Binder variants against the leucine-responsive regulatory protein

A methionine stands out on one helix of the target, the leucine-responsive regulatory protein of Pseudomonadota. The first and third helices of a 67-residue minibinder gather around its flexible, nonpolar side chain, and the site continues across neighboring strands.

Target sequence: MEKKARLDRIDKKILEILSLDGRISYQKLSEQVNLTARPCLERVRLLERAGIIRGYSAIIELPEPEHAFVIQAQIALADHGQSQAAFEQEVRKTPEVLDCWLVGGSFDFLVRIGCRNMEHYRLLADNWLTSKKFRVDKIITLTELQVIKRT

Starting binder: SNRYALEHLYDMLKIAKNGSSEEDKRKLREFIEALREILKEITVPRYRKFFEEALEYFEEVLKRLEQ

The predicted pose of the binder on its target:
């Protein structure tokens, strides 16, 4: 990736506009930042190459949900120093895991898990509780009933 | 409240696979009752359908265990 030394006011405005409308035309974007189209496009390309714009994505609501069942699990490890890295590695390669946070408190991880059904979740949780790679002490299962707000 | 019962979902799934004791059956009956009460409160159709399927699943498990 190319390094961009500093973000100027125009770069920050471009990022702000794109964060709200990633499908904005370069013509309209350039007008909003008081540039002609070519300088605006060059700034956007530099932000992309520098890794400041990591990509674009659609916000999708499927007519049939991909995950009929979403769990927010609280995970306590039995031996933090020996299990933490192994559990993190397992999480990173587990496609059912939608999100995972290392947290401070009574548990070590919060994990958001999307499954097809309850049996799918049971098999995944069984795999973690019987793992030879890491020691899970407890899993508290919280079923996601409704999303009130998502950023 | 009935929502505390949902914290035991994993334990109920274990009972569904391996349970046989009268205590297991009692716990499962309590959990099924909690699911029924939760269903009265759920307004989001997708989540309602999921819990209806869960209720059917655990009712069938209990029926098998009580044979």
């Amino acid at each position: 990736m190319e390094k961009k030394a500093r973000l100027d006011r125009i770069d920050k405005k471009i990022l702000e506009i794109l964060s709200l409308d990633g499908r904005i035309s370069y013509q309209k974007l350039s007008e909003q930042v008081n540039l002609t189209a070519r300088p605006c496009l060059e700034r956007v390309r530099l932000l992309e190459r520098a890794g400041i714009i990591r990509g674009y994505s659609a916000i999708i609501e499927l007519p049939e949900p991909e995950h009929a069942f979403v769990i927010q699990a609280q995970i306590a490890l039995a031996d933090h120093g020996q299990s933490q890295a192994a559990f993190e590695q397992e999480v990173r390669k587990t496609p059912e895991v939608l999100d995972c946070w290392l947290v401070g408190g009574s548990f070590d991880f919060l994990v958001r898990i999307g499954c097809r059904n309850m049996e799918h979740y049971r098999l995944l949780a069984d795999n973690w509780l019987t793992s030879k790679k890491f020691r899970v002490d407890k899993i508290i299962t919280l079923t996601e009933l409704q999303v009130i707000k998502r950023t | 409240s009935n929502r505390y019962a949902l914290e035991h979902l994993y334990d109920m799934l274990k009972i569904a696979k391996n349970g046989s004791s009268e205590e297991d059956k009692r716990k499962l009956r309590e959990f099924i009752e909690a699911l029924r009460e939760i269903l009265k409160e759920i307004t989001v159709p997708r989540y309602r359908k999921f819990f209806e399927e869960a209720l059917e699943y655990f009712e069938e498990v209990l029926k098998r265990l009580e044979q």

All structures and outcomes here are computed, with prediction rather than experiment deciding each comparison.

1. Does A54W make a better or a worse predicted binder than the start? Result: Neither; it stays comparable. Ala54, in binder helix 3, rests against target Met118. The much larger tryptophan also reaches target Tyr121, but the binder shifts: its Tyr57 meets Met118, while its Leu9 and Phe58 lose that contact. Gains and losses may cancel, and the start remains the running best.

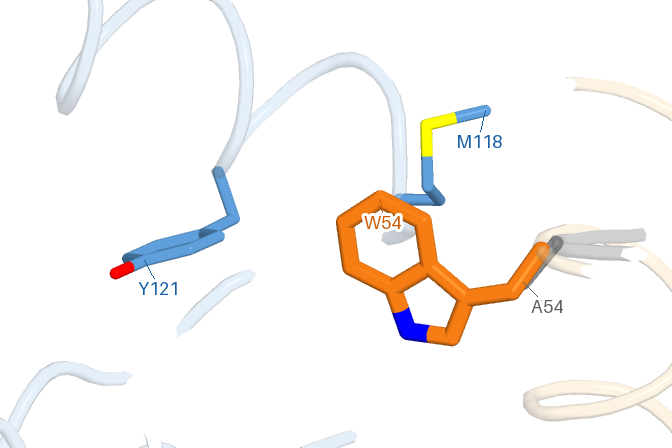
A54W beside target Met118 and Tyr121, with the old binder laid onto the new pose, the old side chain gray, the new one orange and target residues blue. In every panel, a dashed line is a polar contact in that particular model; the text goes by what most predictions agree on, which may be fewer bonds.

2. Is predicted binding better after Y10F, or not? Result: Not better; about unchanged. Tyr10, in binder helix 1, lies against target Ala125 and Leu129. Phenylalanine keeps the ring and drops the hydroxyl, but this variant cannot be placed reliably, so contacts cannot explain the outcome. The edit is set aside.

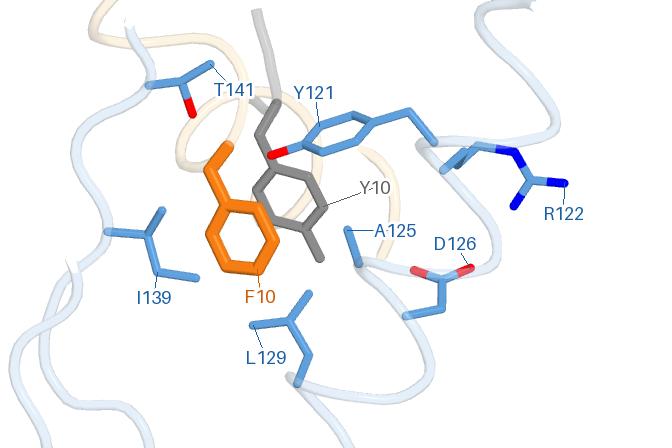
Y10F among target residues including Ala125, Leu129 and Ile139.

3. Consider Y47I. Does it raise, lower or preserve modelled binding? Result: It raises it. In binder helix 3, Tyr47 lies along target Glu144, Leu145 and Gln146. Isoleucine keeps Leu145 and trades the polar neighbors for target Phe69. A compact, branched hydrocarbon probably suits this nonpolar patch better than a long ring with a polar tip. Y47I enters the running best.

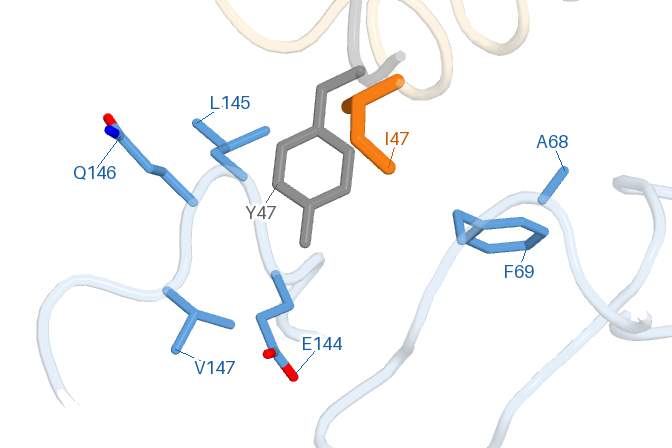
Y47I with target Phe69 and the stretch from Glu144 to Val147.

4. After I42Q, is the binder expected to attach better than before? Result: No, about as before. Ile42, in a binder loop, only grazes target Leu145, and the polar glutamine finds no lasting partner. Some contacts rearrange elsewhere, but the position seems peripheral. The edit is not kept.

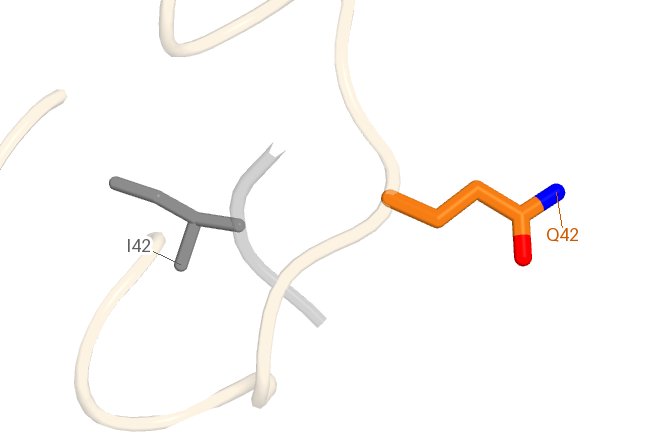
I42Q, with the old binder laid onto the new pose and no target residue near enough to draw.

5. Would R46V be a gain or a loss for predicted binding? Result: Neither one. Arg46, in binder helix 3, touches target Pro65 and Ala68 and hydrogen-bonds to the Ala68 backbone. Valine still touches Ala68 but cannot supply that bond. New contacts elsewhere, including a salt bridge from binder Lys17 to target Asp126, may compensate. Arg46 stays.

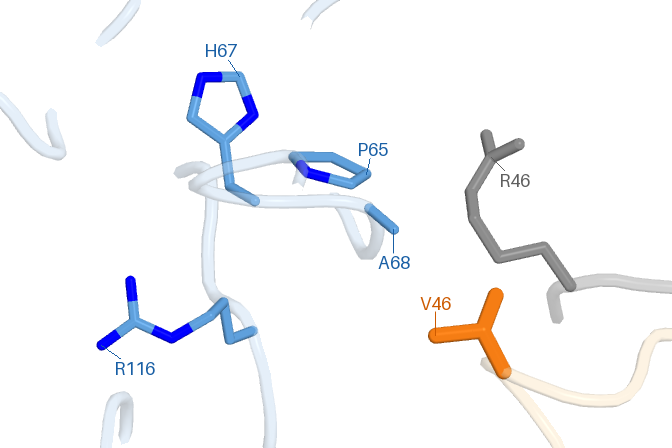
R46V near target Pro65, His67, Ala68 and Arg116.

6. Does F51Y turn the running best into a better or a worse binder? Result: A far better one, as predicted. Phe51, in binder helix 3, sits against target Thr143 and Leu145. Tyrosine instead leans on target Phe69 and hydrogen-bonds to Thr143, suggesting that its hydroxyl anchors the ring usefully. Binder Tyr4, Leu6 and Tyr10 also pick up target Leu145, Phe69 and Val136, respectively. F51Y is carried forward with Y47I.

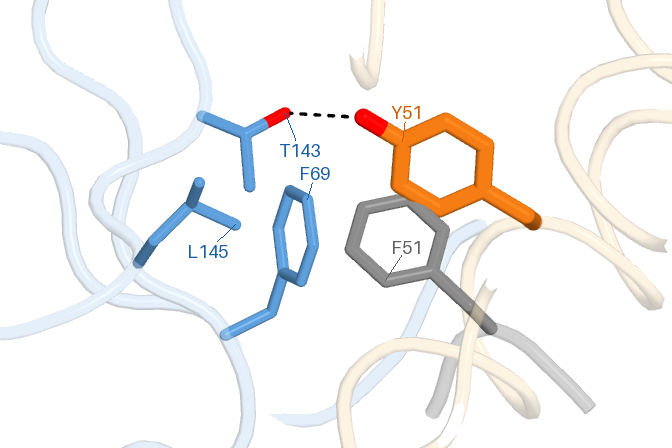
F51Y with target Phe69, Thr143 and Leu145.

7. Is computed binding better after E53N, or not? Result: No, it is worse. Glu53, in binder helix 3, touches target Met118 and hydrogen-bonds to its backbone. Asparagine, shorter and uncharged, merely brushes target Asn117 and Met118, probably lacking the reach for that bond. Glu53 stays.

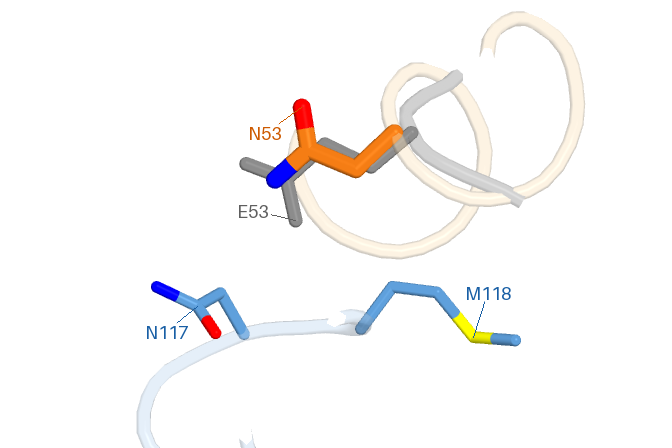
E53N beside target Asn117 and Met118.

8. Consider Y57A. Does it raise, lower or preserve predicted binding? Result: It lowers it sharply. Tyr57, in binder helix 3, rests on target Arg122, and an aromatic face is a good partner for arginine. Alanine removes that surface, a plausible cause, though the variant's placement is too uncertain to confirm it. Tyr57 stays.

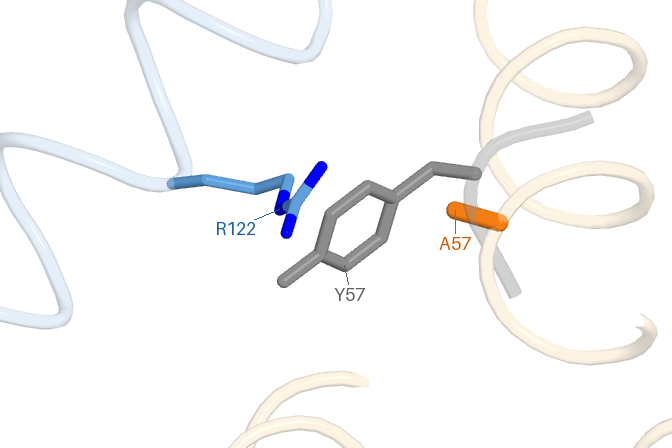
Y57A beside target Arg122.

9. With Y10F made on the present running best, is the binder expected to attach better? Result: No, about as before. Either ring at this helix 1 position contacts target Ala125, Leu129, Val136 and Ile139. These side chains are nonpolar, so the hydroxyl appears dispensable. The backbone of binder Tyr4 gains a hydrogen bond to target Thr143 without evident benefit. Tyr10 is retained.

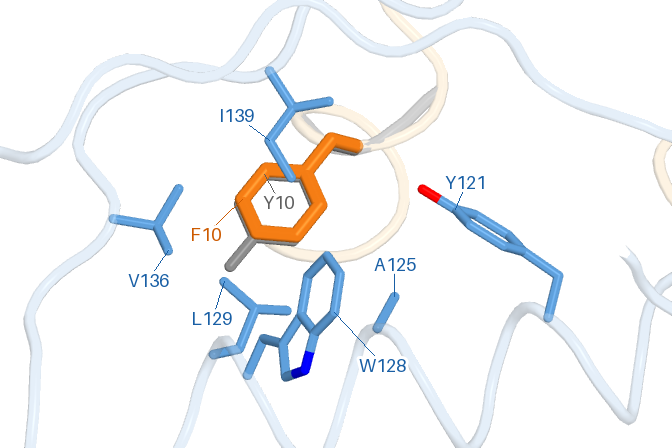
Y10F with target Ala125, Trp128, Leu129, Val136 and Ile139.

10. Would Y10F together with I47L be a gain or a loss for modelled binding? Result: A loss. Binder Phe10 lacks the old contact with target Ala125, while Leu47 keeps target Phe69 but exchanges Leu145 for Thr143. Binder Tyr51 also loses Phe69, and binder Leu13 and Phe50 lose target Tyr121. Since Y10F alone changes little, leucine's different branching is the likelier cause, at least in this pairing. Neither edit is kept.

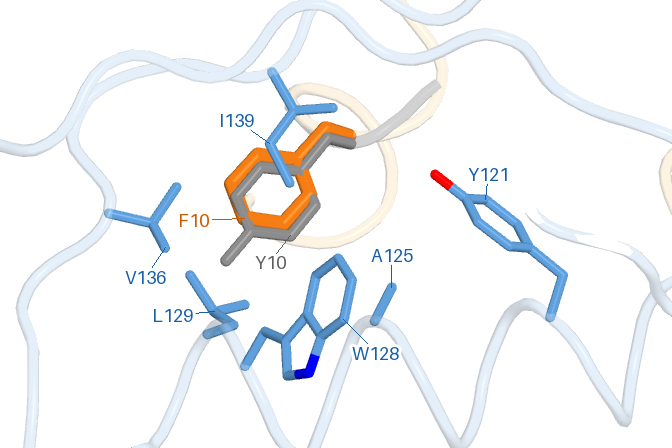
The Y10F edit of this pair, near target Tyr121, Ala125, Leu129, Val136 and Ile139.

11. Do R46Y and F50I together make a better or a worse predicted binder? Result: A far worse one. In binder helix 3, Tyr46 touches target Pro65 and Ala68 but lacks arginine's backbone hydrogen bond. Binder Phe50 spans target Phe69, Asn117, Met118 and Tyr121, whereas isoleucine meets only Ala68 and Phe69, and the binder shifts. Losing that broad ring may matter, but this trial cannot separate the edits. Both are dropped.

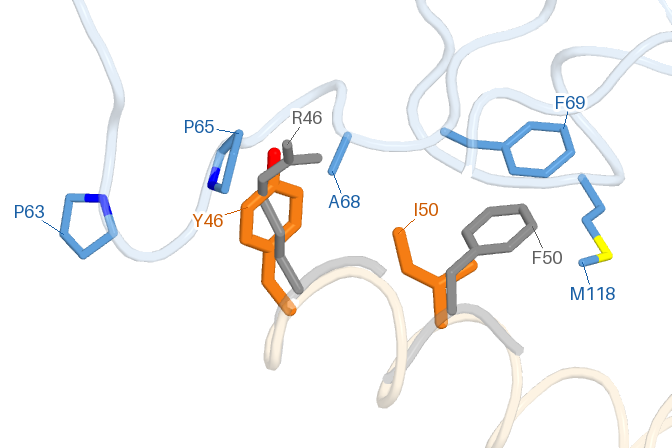
R46Y and F50I near target Pro65, Ala68, Phe69 and Met118, with the old binder laid onto the new pose.

12. Is predicted binding better after F50S, or not? Result: No, it is much worse. A small, polar serine replaces the binder ring that bridges target Phe69 and the helix bearing Met118 and Tyr121. It would presumably leave a gap against these hydrophobic side chains, although no dependable structure shows this. Phe50 stays.

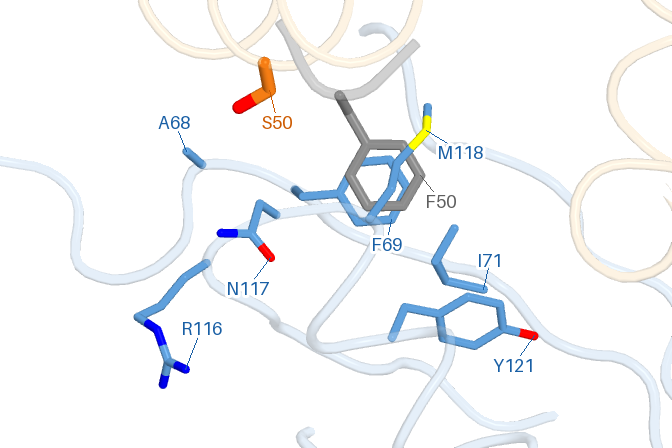
F50S among target residues including Phe69, Asn117, Met118 and Tyr121.

13. Consider R46N with Y51T. Does the pair raise, lower or preserve computed binding? Result: It lowers it. Binder Asn46 touches target Ala68 without the former hydrogen bond. Binder Thr51 has no stable contact, giving up target Phe69 and Thr143; its hydroxyl probably sits too close to the helix to stand in for tyrosine's. Either edit could contribute, and neither is kept.

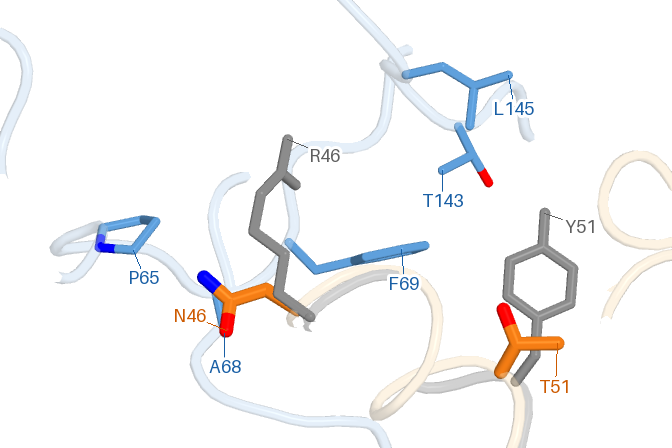
R46N and Y51T with target Pro65, Ala68, Phe69, Thr143 and Leu145.

14. After F50M, is the binder expected to attach better than before? Result: No, far less well. Binder Met50 keeps target Phe69 and Met118 but misses Asn117 and Tyr121, and binder Leu6, Tyr10 and Leu13 lose contacts too. Hydrophobicity alone seems insufficient here, which points to the ring's flat, rigid shape. Phe50 stays.

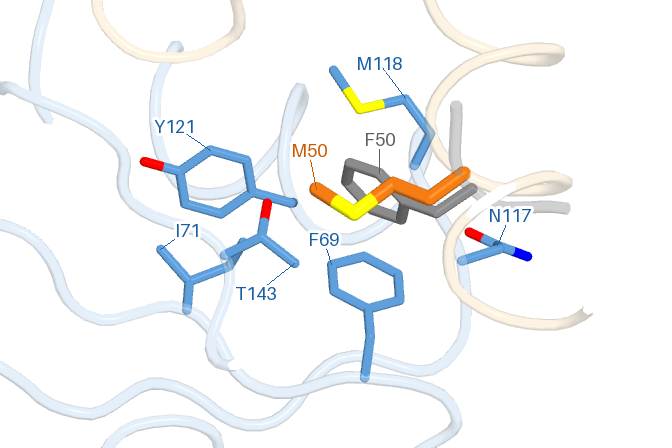
F50M with target Phe69, Ile71, Asn117, Met118 and Tyr121.

15. Would K14R with N18Y be a gain or a loss for predicted binding? Result: A gain. In binder helix 1, Lys14 touches target Leu129 and hydrogen-bonds to the Asp137 backbone. Arginine keeps both, and its forked tip also bonds to the target Val136 backbone. Binder Asn18 has no regular partner, while tyrosine skims target Leu129 and Thr130. The added bond is a plausible explanation, but neither edit is tested alone. Both join the running best.

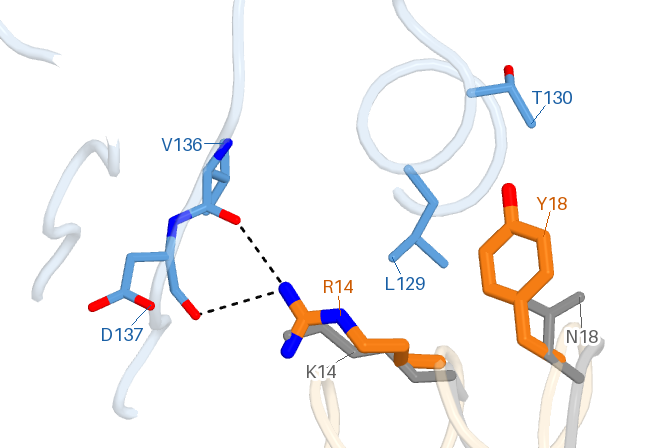
K14R and N18Y near target Leu129, Thr130, Val136 and Asp137.

16. Does L9M make a better or a worse modelled binder? Result: A much worse one. Leu9, in binder helix 1, fits against target Met118, Tyr121 and Thr141. Unbranched methionine loses Thr141, while binder Tyr4 and Leu6 come away from target Leu145 and Phe69. Leucine's shape may help seat the neighboring binder loop. Leu9 stays.

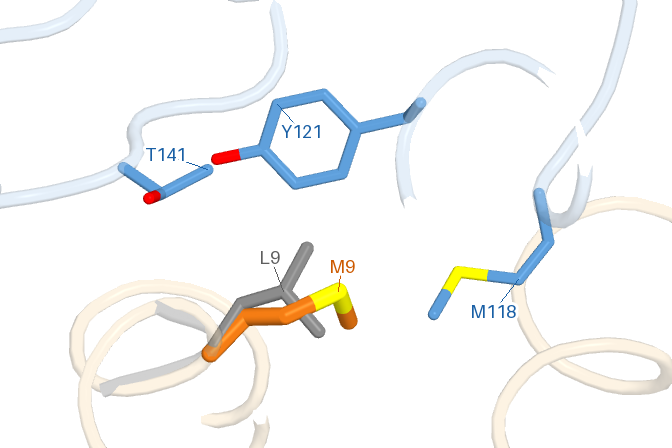
L9M with target Met118, Tyr121 and Thr141.

17. Is predicted binding better after L6T, or not? Result: No, it is worse. Leu6, in the binder's opening loop, lies against target Phe69. Threonine only grazes target Thr141, and binder Tyr4 loses target Leu145. The shorter, more polar side chain seems poorly suited to covering an aromatic ring. Leu6 stays.

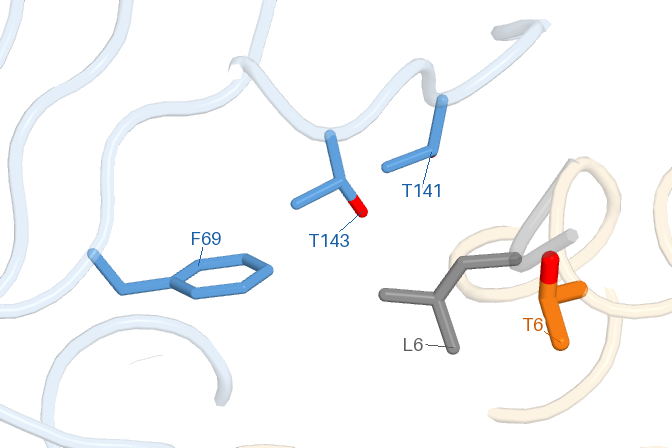
L6T near target Phe69, Thr141 and Thr143.

The best design overall carries K14R, N18Y, Y47I and F51Y. It ranks far above the start, and its interface is predicted with confidence.

Final binder: SNRYALEHLYDMLRIAKYGSSEEDKRKLREFIEALREILKEITVPRIRKFYEEALEYFEEVLKRLEQ

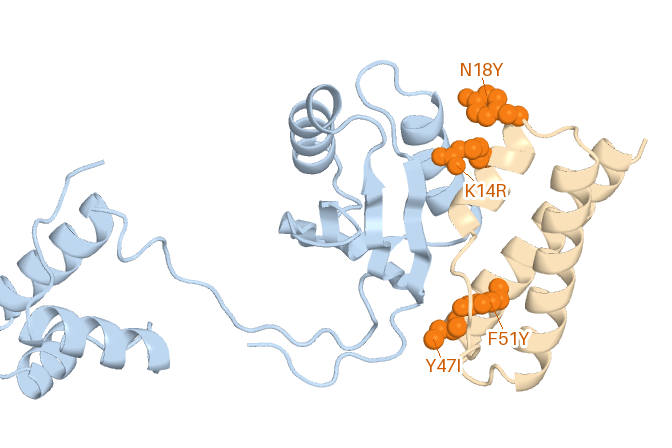
The whole final complex, with the target pale blue, the binder pale orange and the side chains that differ from the start as orange spheres.

For this target, the predictions favor closely fitted nonpolar side chains over its Phe69, Met118, Tyr121 and Leu145. On the binder, that means a phenylalanine ring at 50, isoleucine at 47, leucines at 6 and 9, and a tyrosine at 51 whose hydroxyl can reach target Thr143. Binder Tyr57 covers target Arg122, and either tyrosine or phenylalanine serves at binder position 10.

Around that core, they favor long polar side chains that reach the target's backbone: binder Glu53, and Arg14 in company with Tyr18. The single edits tried at binder positions 42, 46 and 54 make little difference. The predictions argue against removing the rings at 50 and 57, shortening the side chains at 6 and 53, or assuming that similar hydrophobic residues are interchangeable at 9, 47 and 50.